Editing an antibody against elongation factor P

The target is bacterial elongation factor P: MISVTELRAGIVFEEKGQIYQVLSYEHIKMGRGSANIKVKVKNLLSGATINKSFISGARVNNIDLIKKDLQFLYKDPSARASTELSRMSSGQGLAYFMDPGNFEQVSISLSKLSGHEFLKEGDNFSLSFYNNEPLSLNLPSKIKFKVLETGPSVRGNTATNVFKDAILENGIKTKVPLFIKTGDSISIDTKTGAYTEKA

The starting antibody Fv, numbered sequentially along each chain: VH: QITLKESGPTLVKPTQTLTLTCTVSGFSLTYYYIHWIRQPPGKALEWLGVIRKIGIKLYNAAFMSRLTITKDNSKNQVVLTMNNMDPVDTATYYCARSITRTTPLTYWGQGTLVTVSS VL: DIQMTQSPSSLSASVGDRVTITCKASQDISKYLAWYQQKPGKAPKLLIYDASTRKTGVPDRFSGSGYGTDFTFTISSLQPEDIATYFCQQHFSIPYTFGQGTKLEIK

Modelled complex:
């Protein structure tokens, strides 16, 4: 349990069976010893972003998540968690990871993994766990990708189309500047999916 | 230029083991999946299995007990081994490339006909 | 295993005709359907993937549509070089399965 006045970005707390991660906070002082704490939080179970308000005397049950670096193996859009199998007409599928230390595999619903489009096979990624259940994917702000396919590089005066399509090593598509070539490495912003720079 | 080429024996006796090699050019095996597919004469194509970027293999359950796929990235080769061949296994065998599991087979080899008979 | 049922099994048409081939999956495969062209003695060639996305370099007369279980492949104006067998493939779940093919001939 911690005071709501101690909430900062990154702190995780449990409330009424939900798990929230603080994204931002604001402390509003009312001038008579009372204050209002407003936080923007992500619900790690649903993926929703909401605002919550507390008075400064309130407390929350802060919890520690266990982070594990797991090797991403693959996605299967046809796979379903056993509890969902009979009721799902068309789900998002599962992602499969492996602990490189003990070779145990973990499957996680793609619906729980915001940012899963940036996963690269064979690479390690940080996942957060609570009570041995995977909750979220922890991506860096930028990830490097090799360009596997793109159009020709263009020089000179082609002012009307600055960007072209590219297919990256994990199969996703993005727009890249005309000077990018097949075989180049580029950085992608994991919040937007946009090209940021040649790596 | 991207190419895939299947090579190996064209005639195999029943019960023998078939070994086919897919040699690739114009791309690195480290970034792509290689599939094996066969087409019996006059029949639909059959997917046999795939070897992934990180060496994980997935097989069609109908062939799983007698099928092995391996690769050597430095030699640009993917090898299909199929044990206990039967005349019904007579087919043209293809290797083909994809970027991901859900991306279709963008490039195919020319295929090699394997006949299984006494 | 997901069965892919193609219709018709063979088709004759004249140059310039609109040609339509259908493919039905035995279960929901979302958008994960591809169309291939195979000429005699040649390897299959990818035309359409993800139901409607044309592979780079494929002529505009080839198109695809559908979602879920029912898919359609269309040649808007048949050309002499389009004589081939055409087949669909689901790439949704293993084993990846193919339609039996449609043999297209020119009258």

Every structure and outcome here is a computer prediction, with nothing measured in a lab.

Problem 1. What comes of leucine in place of heavy Thr100, in CDR-H3?

Solution. Predicted binding is weaker, so threonine stays. Neither version can be placed reliably on the target, leaving no contacts to explain the difference.

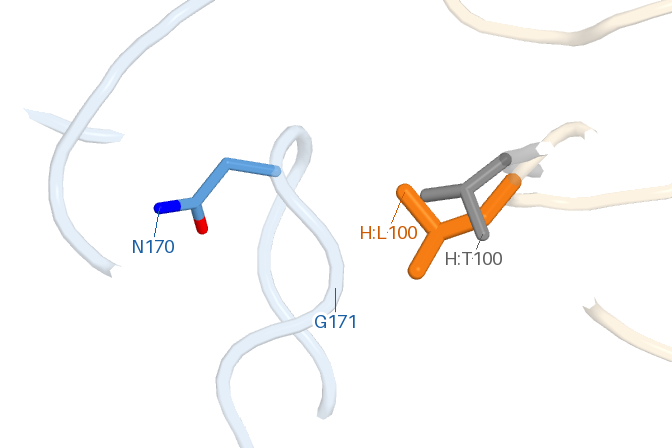
Leucine in place of heavy Thr100, with the old side chain gray, the new one orange, and target Asn170 and Gly171 blue. These views use one predicted model apiece and draw its polar contacts as dashes; the text counts only contacts that most of the models share.

Problem 2. How does asparagine fare in place of light Lys31, in CDR-L1?

Solution. The edit is computed to be favorable and is carried forward. The antibody now settles into a defined position, although the asparagine makes no consistent target contact. Any benefit of removing the long, positive lysine is probably indirect.

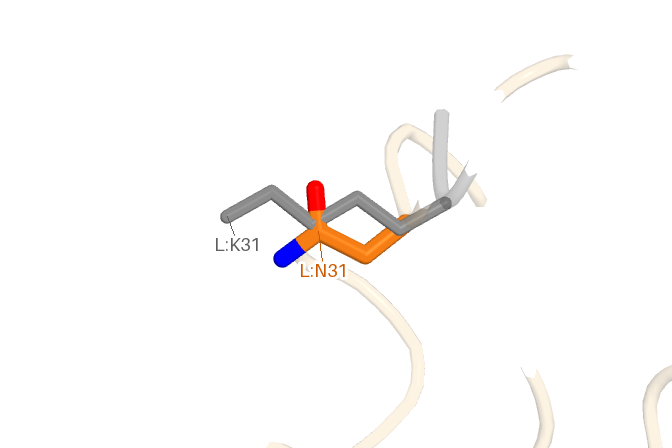
Asparagine in place of light Lys31, with no target residue near enough to show.

Problem 3. What follows from lysine in place of heavy Ile99, in CDR-H3, with histidine in place of light Phe92, in CDR-L3?

Solution. This variant is expected to be a much weaker binder than the best design so far and is dropped. Beforehand, heavy Ile99 rests against target Leu148, and light Phe92 against target Pro77 and Ser78; afterward, no reliable complex emerges. More polar side chains may spoil either hydrophobic contact, or both.

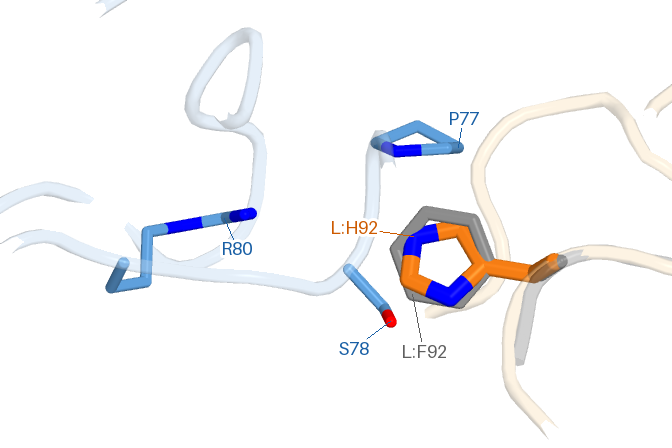
Histidine in place of light Phe92, overlaid on the earlier complex beside target Pro77, Ser78 and Arg80.

Problem 4. What if lysine in place of heavy Ile99 comes with glutamate in place of heavy Tyr107, both in CDR-H3?

Solution. Predicted binding is far weaker, and neither edit is kept. The isoleucine lies against target Leu148 and the tyrosine grazes target Glu149, whereas the variant's placement is uncertain. A charge beside leucine or repulsion between glutamates could be responsible.

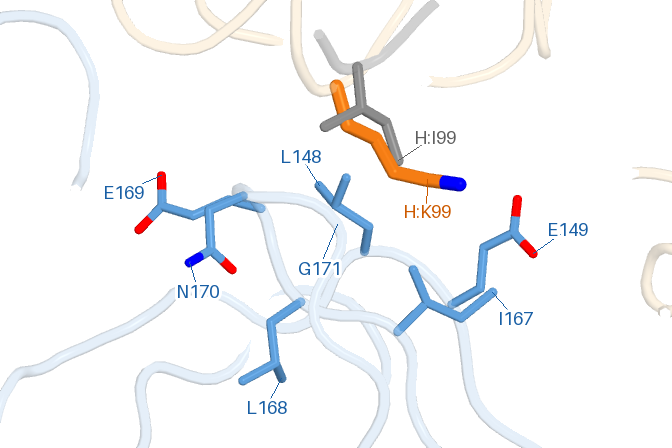
Lysine in place of heavy Ile99, near target Leu148, Glu149 and Ile167 through Gly171.

Problem 5. What does arginine do in place of heavy Lys53, in CDR-H2?

Solution. Predicted binding is essentially unchanged, so lysine stays. Both side chains hydrogen-bond to the backbone of target Glu169. Arginine adds a salt bridge to that residue and contact with target Glu121, while heavy Tyr31 also reaches target Glu169. These additions bring no evident advantage.

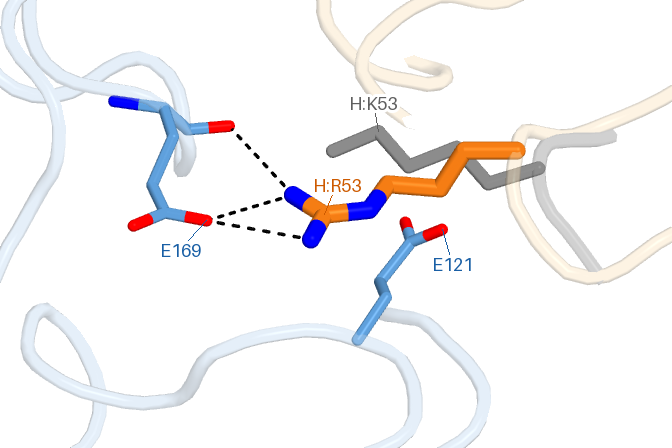
Arginine in place of heavy Lys53, with target Glu121 and Glu169.

Problem 6. In CDR-H1, what is the effect of isoleucine in place of heavy Tyr31 and phenylalanine in place of heavy Tyr32?

Solution. The pair is computed to be unfavorable and is set aside. Heavy Tyr31 lies against target Lys146 and heavy Tyr32 against target Leu148, but the variant has no dependable placement. Isoleucine may cover lysine's long chain less well than a flat ring does, though this step cannot separate the edits.

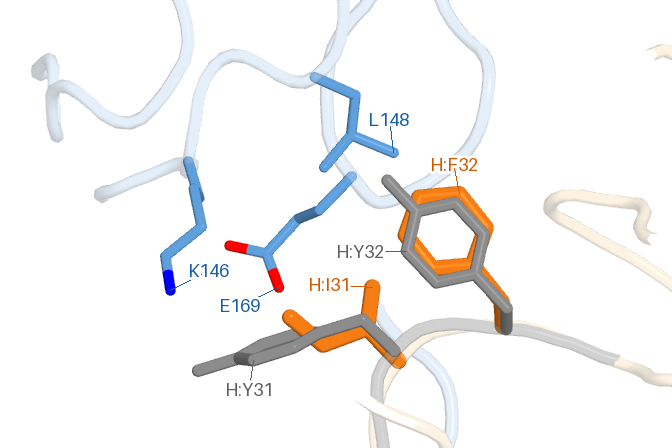
Isoleucine and phenylalanine in place of heavy Tyr31 and Tyr32, with target Lys146, Leu148 and Glu169.

Problem 7. What about tyrosine in place of light Thr56, in CDR-L2, with methionine in place of light Phe92?

Solution. The result is expected to be a weaker binder and is not kept. The tyrosine reaches target Pro152, where threonine has no steady partner, and methionine retains the contacts with target Pro77 and Ser78. However, light Tyr49 loses touch with target Lys173. That loss, or trading a rigid ring for a flexible chain, may outweigh the gain.

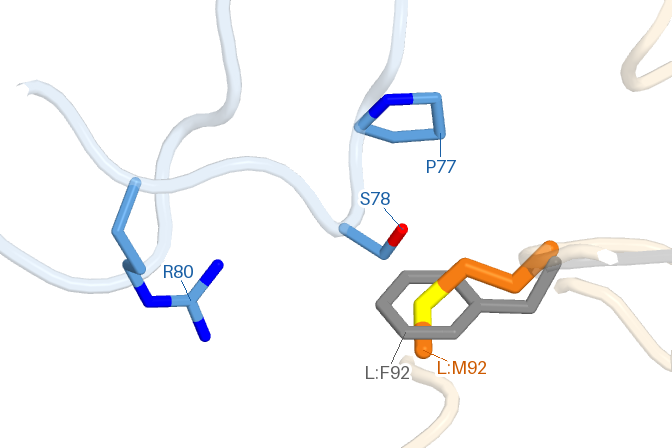
Methionine in place of light Phe92, with target Pro77, Ser78 and Arg80.

Problem 8. How does the design respond to arginine in place of heavy Thr100?

Solution. The edit is computed to be strongly unfavorable, so threonine remains. It sits against target Asn170, and with arginine the complex is no longer well defined. Since leucine also fares worse, this position seems to prefer a small side chain.

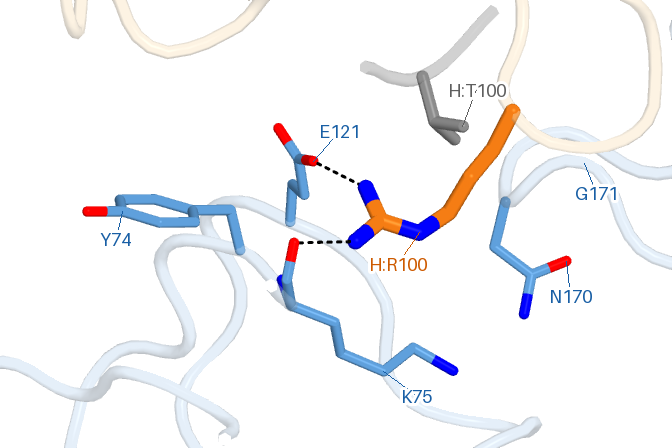
Arginine in place of heavy Thr100, with target Tyr74, Lys75, Glu121, Asn170 and Gly171.

Problem 9. What happens with threonine in place of light Phe92?

Solution. Predicted binding is much weaker, and phenylalanine stays. Its ring covers target Pro77 and Ser78, while the threonine variant finds no convincing fit. Aromatic rings stack well on proline, and a short polar side chain probably cannot supply that surface.

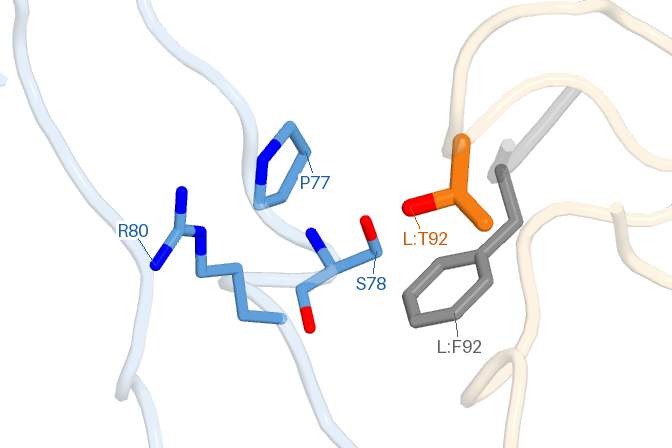
Threonine in place of light Phe92, with target Pro77, Ser78 and Arg80.

Problem 10. What results from leucine in place of heavy Ile54, in CDR-H2, and serine in place of heavy Thr106, in CDR-H3?

Solution. This variant is expected to be a much stronger binder and becomes the best design so far. Isoleucine only brushes target Leu73 and Gly122, whereas leucine settles against that glycine. Neither residue at heavy position 106 holds a target contact. Elsewhere, the backbone of light Phe92 gains a hydrogen bond to target Ser78, and light Tyr49 leaves target Lys173. Leucine's different branching may fit better over glycine, but the credit belongs to the pair.

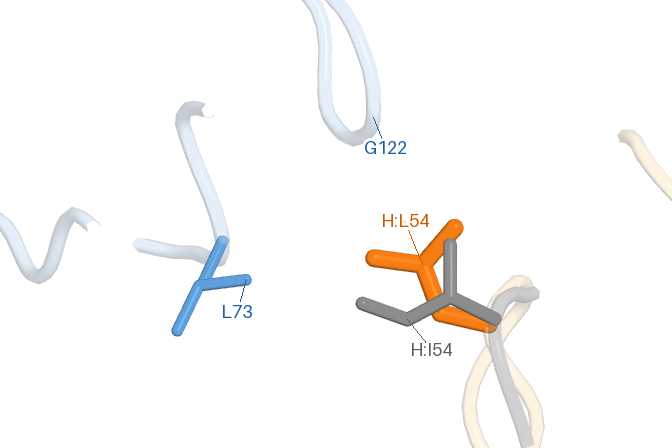
Leucine in place of heavy Ile54, with target Leu73 and Gly122.

Problem 11. How do tyrosine in place of heavy Leu54 and alanine in place of heavy Ser106 compare?

Solution. Together they are computed to be highly unfavorable, and both are dropped. Tyrosine keeps the contact with target Gly122, touches target Glu121 and hydrogen-bonds to its backbone; alanine, like serine, has no steady partner. Heavy Arg101 gains contacts with target Lys75 and Asp76. However, heavy Lys53 trades its hydrogen bond to the backbone of target Glu169 for a salt bridge, and light Phe92 loses its hydrogen bond to target Ser78. The bulkier ring may shift the interface, though alanine could also contribute.

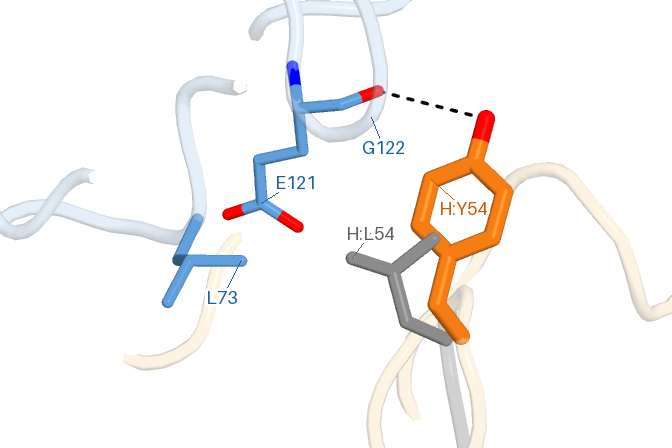
Tyrosine in place of heavy Leu54, with target Leu73, Glu121 and Gly122.

Problem 12. What comes of alanine in place of heavy Lys53, with asparagine in place of light His91, in CDR-L3?

Solution. Predicted binding is weaker, so neither edit is retained. Alanine gives up lysine's contact with target Glu121 and its hydrogen bond to the backbone of target Glu169. Light position 91 has no consistent contact either way. Heavy Arg52 moves from target Tyr74 to a salt bridge with target Glu121, heavy Ile56 meets target Leu73, and light Phe92 loses its hydrogen bond. Losing lysine's reach is a plausible cause, although it is not tested alone.

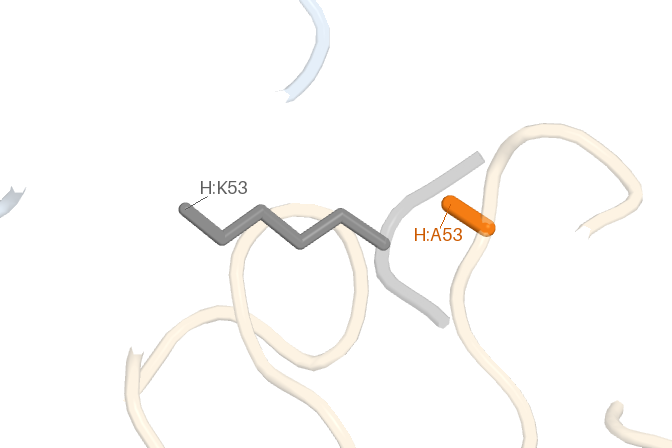
Alanine in place of heavy Lys53, with the earlier binder overlaid on the new complex and no target residue near enough to show.

Problem 13. What does glycine do in place of light Ser30, in CDR-L1?

Solution. The edit is computed to be about neutral, and serine stays. Neither residue steadily engages the target, which fits the lack of change.

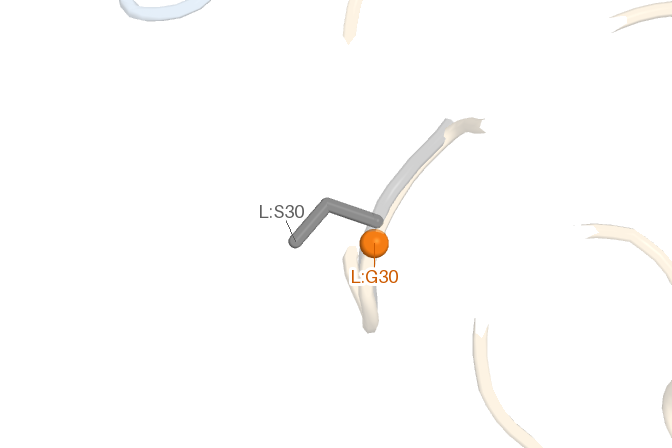
Glycine in place of light Ser30, with no target residue within drawing range.

Problem 14. How does tyrosine fare in place of heavy Arg101, in CDR-H3?

Solution. A weaker binder is expected, so the edit is dropped. Arginine's salt bridge with target Asp76 gives way to a ring lying against target Lys75 and Pro77. Heavy Ile56 reaches target Leu73 and light Asp50 forms a salt bridge with target Lys173, but light Tyr32 leaves target Pro77 and light Phe92 loses its hydrogen bond. The gains may not repay depriving the aspartate of its partner.

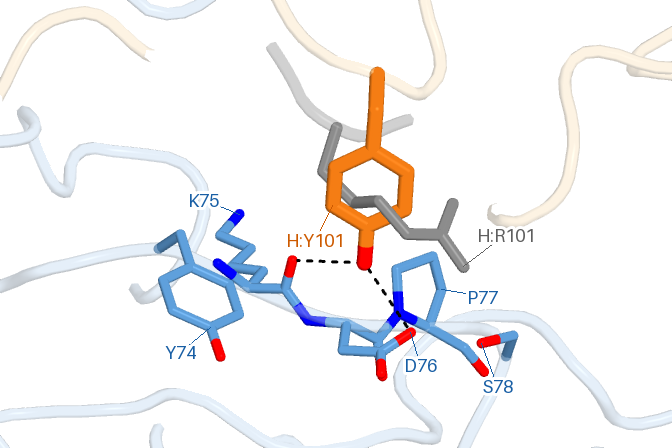
Tyrosine in place of heavy Arg101, with target Tyr74 through Ser78.

Problem 15. What follows from phenylalanine in place of heavy Tyr32 and glutamine in place of heavy Arg101?

Solution. Predicted binding is stronger, and both edits are kept. Phenylalanine preserves the contact with target Leu148 without a hydroxyl. Glutamine lies against target Asp76 and replaces the salt bridge with a hydrogen bond, suggesting that a neutral donor suffices. Heavy Ile56 gains contact with target Leu73 and Tyr74, while light Tyr32 leaves target Pro77 and light Phe92 loses its hydrogen bond. Either edit, or both, could supply the improvement.

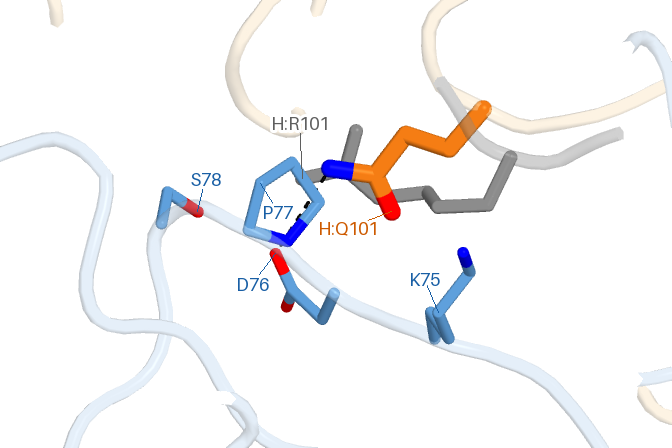
Glutamine in place of heavy Arg101, with target Lys75, Asp76, Pro77 and Ser78.

The design from step 15 is the best overall and is expected to be a far stronger binder than the start. It carries light Asn31 and heavy Phe32, Leu54, Gln101 and Ser106.

Its sequence: VH: QITLKESGPTLVKPTQTLTLTCTVSGFSLTYFYIHWIRQPPGKALEWLGVIRKLGIKLYNAAFMSRLTITKDNSKNQVVLTMNNMDPVDTATYYCARSITQTTPLSYWGQGTLVTVSS VL: DIQMTQSPSSLSASVGDRVTITCKASQDISNYLAWYQQKPGKAPKLLIYDASTRKTGVPDRFSGSGYGTDFTFTISSLQPEDIATYFCQQHFSIPYTFGQGTKLEIK

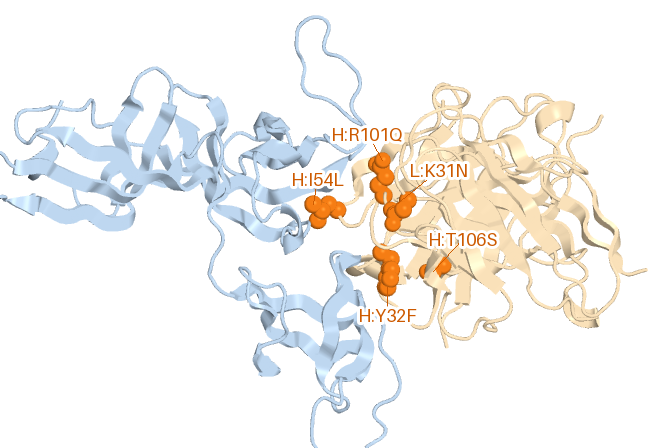
The whole final complex, with the target pale blue, the binder pale orange, and side chains that differ from the start as orange spheres.

Against this target, the predictions favor aromatic and aliphatic side chains on three patches. Heavy Tyr31, Phe32 and Ile99 gather around target Leu148. Heavy Leu54 and Ile56, joined by heavy Arg52, cover target Leu73, Tyr74 and Gly122. Light Phe92 and heavy Thr102 meet target Pro77, with the phenylalanine ring backed by a single-edit comparison.

Around these patches, the predictions favor polar partners: a long donor at heavy position 53 for the backbone of target Glu169, and glutamine or arginine at heavy position 101 for target Asp76. The modelled interface also pairs heavy Tyr33 with target Glu121, heavy Arg97 with target Glu149, light Tyr49 with target Lys173 and light Ser93 with target Ser78, though no edit tests these positions.

The predictions argue against a large side chain at heavy position 100, a small polar one at light position 92 and tyrosine at heavy position 101. Less certainly, because the evidence comes from paired edits, they disfavor a charge at heavy position 99, a bulky ring at heavy position 54 and shortening heavy Lys53. Extra contacts alone do not ensure stronger predicted binding.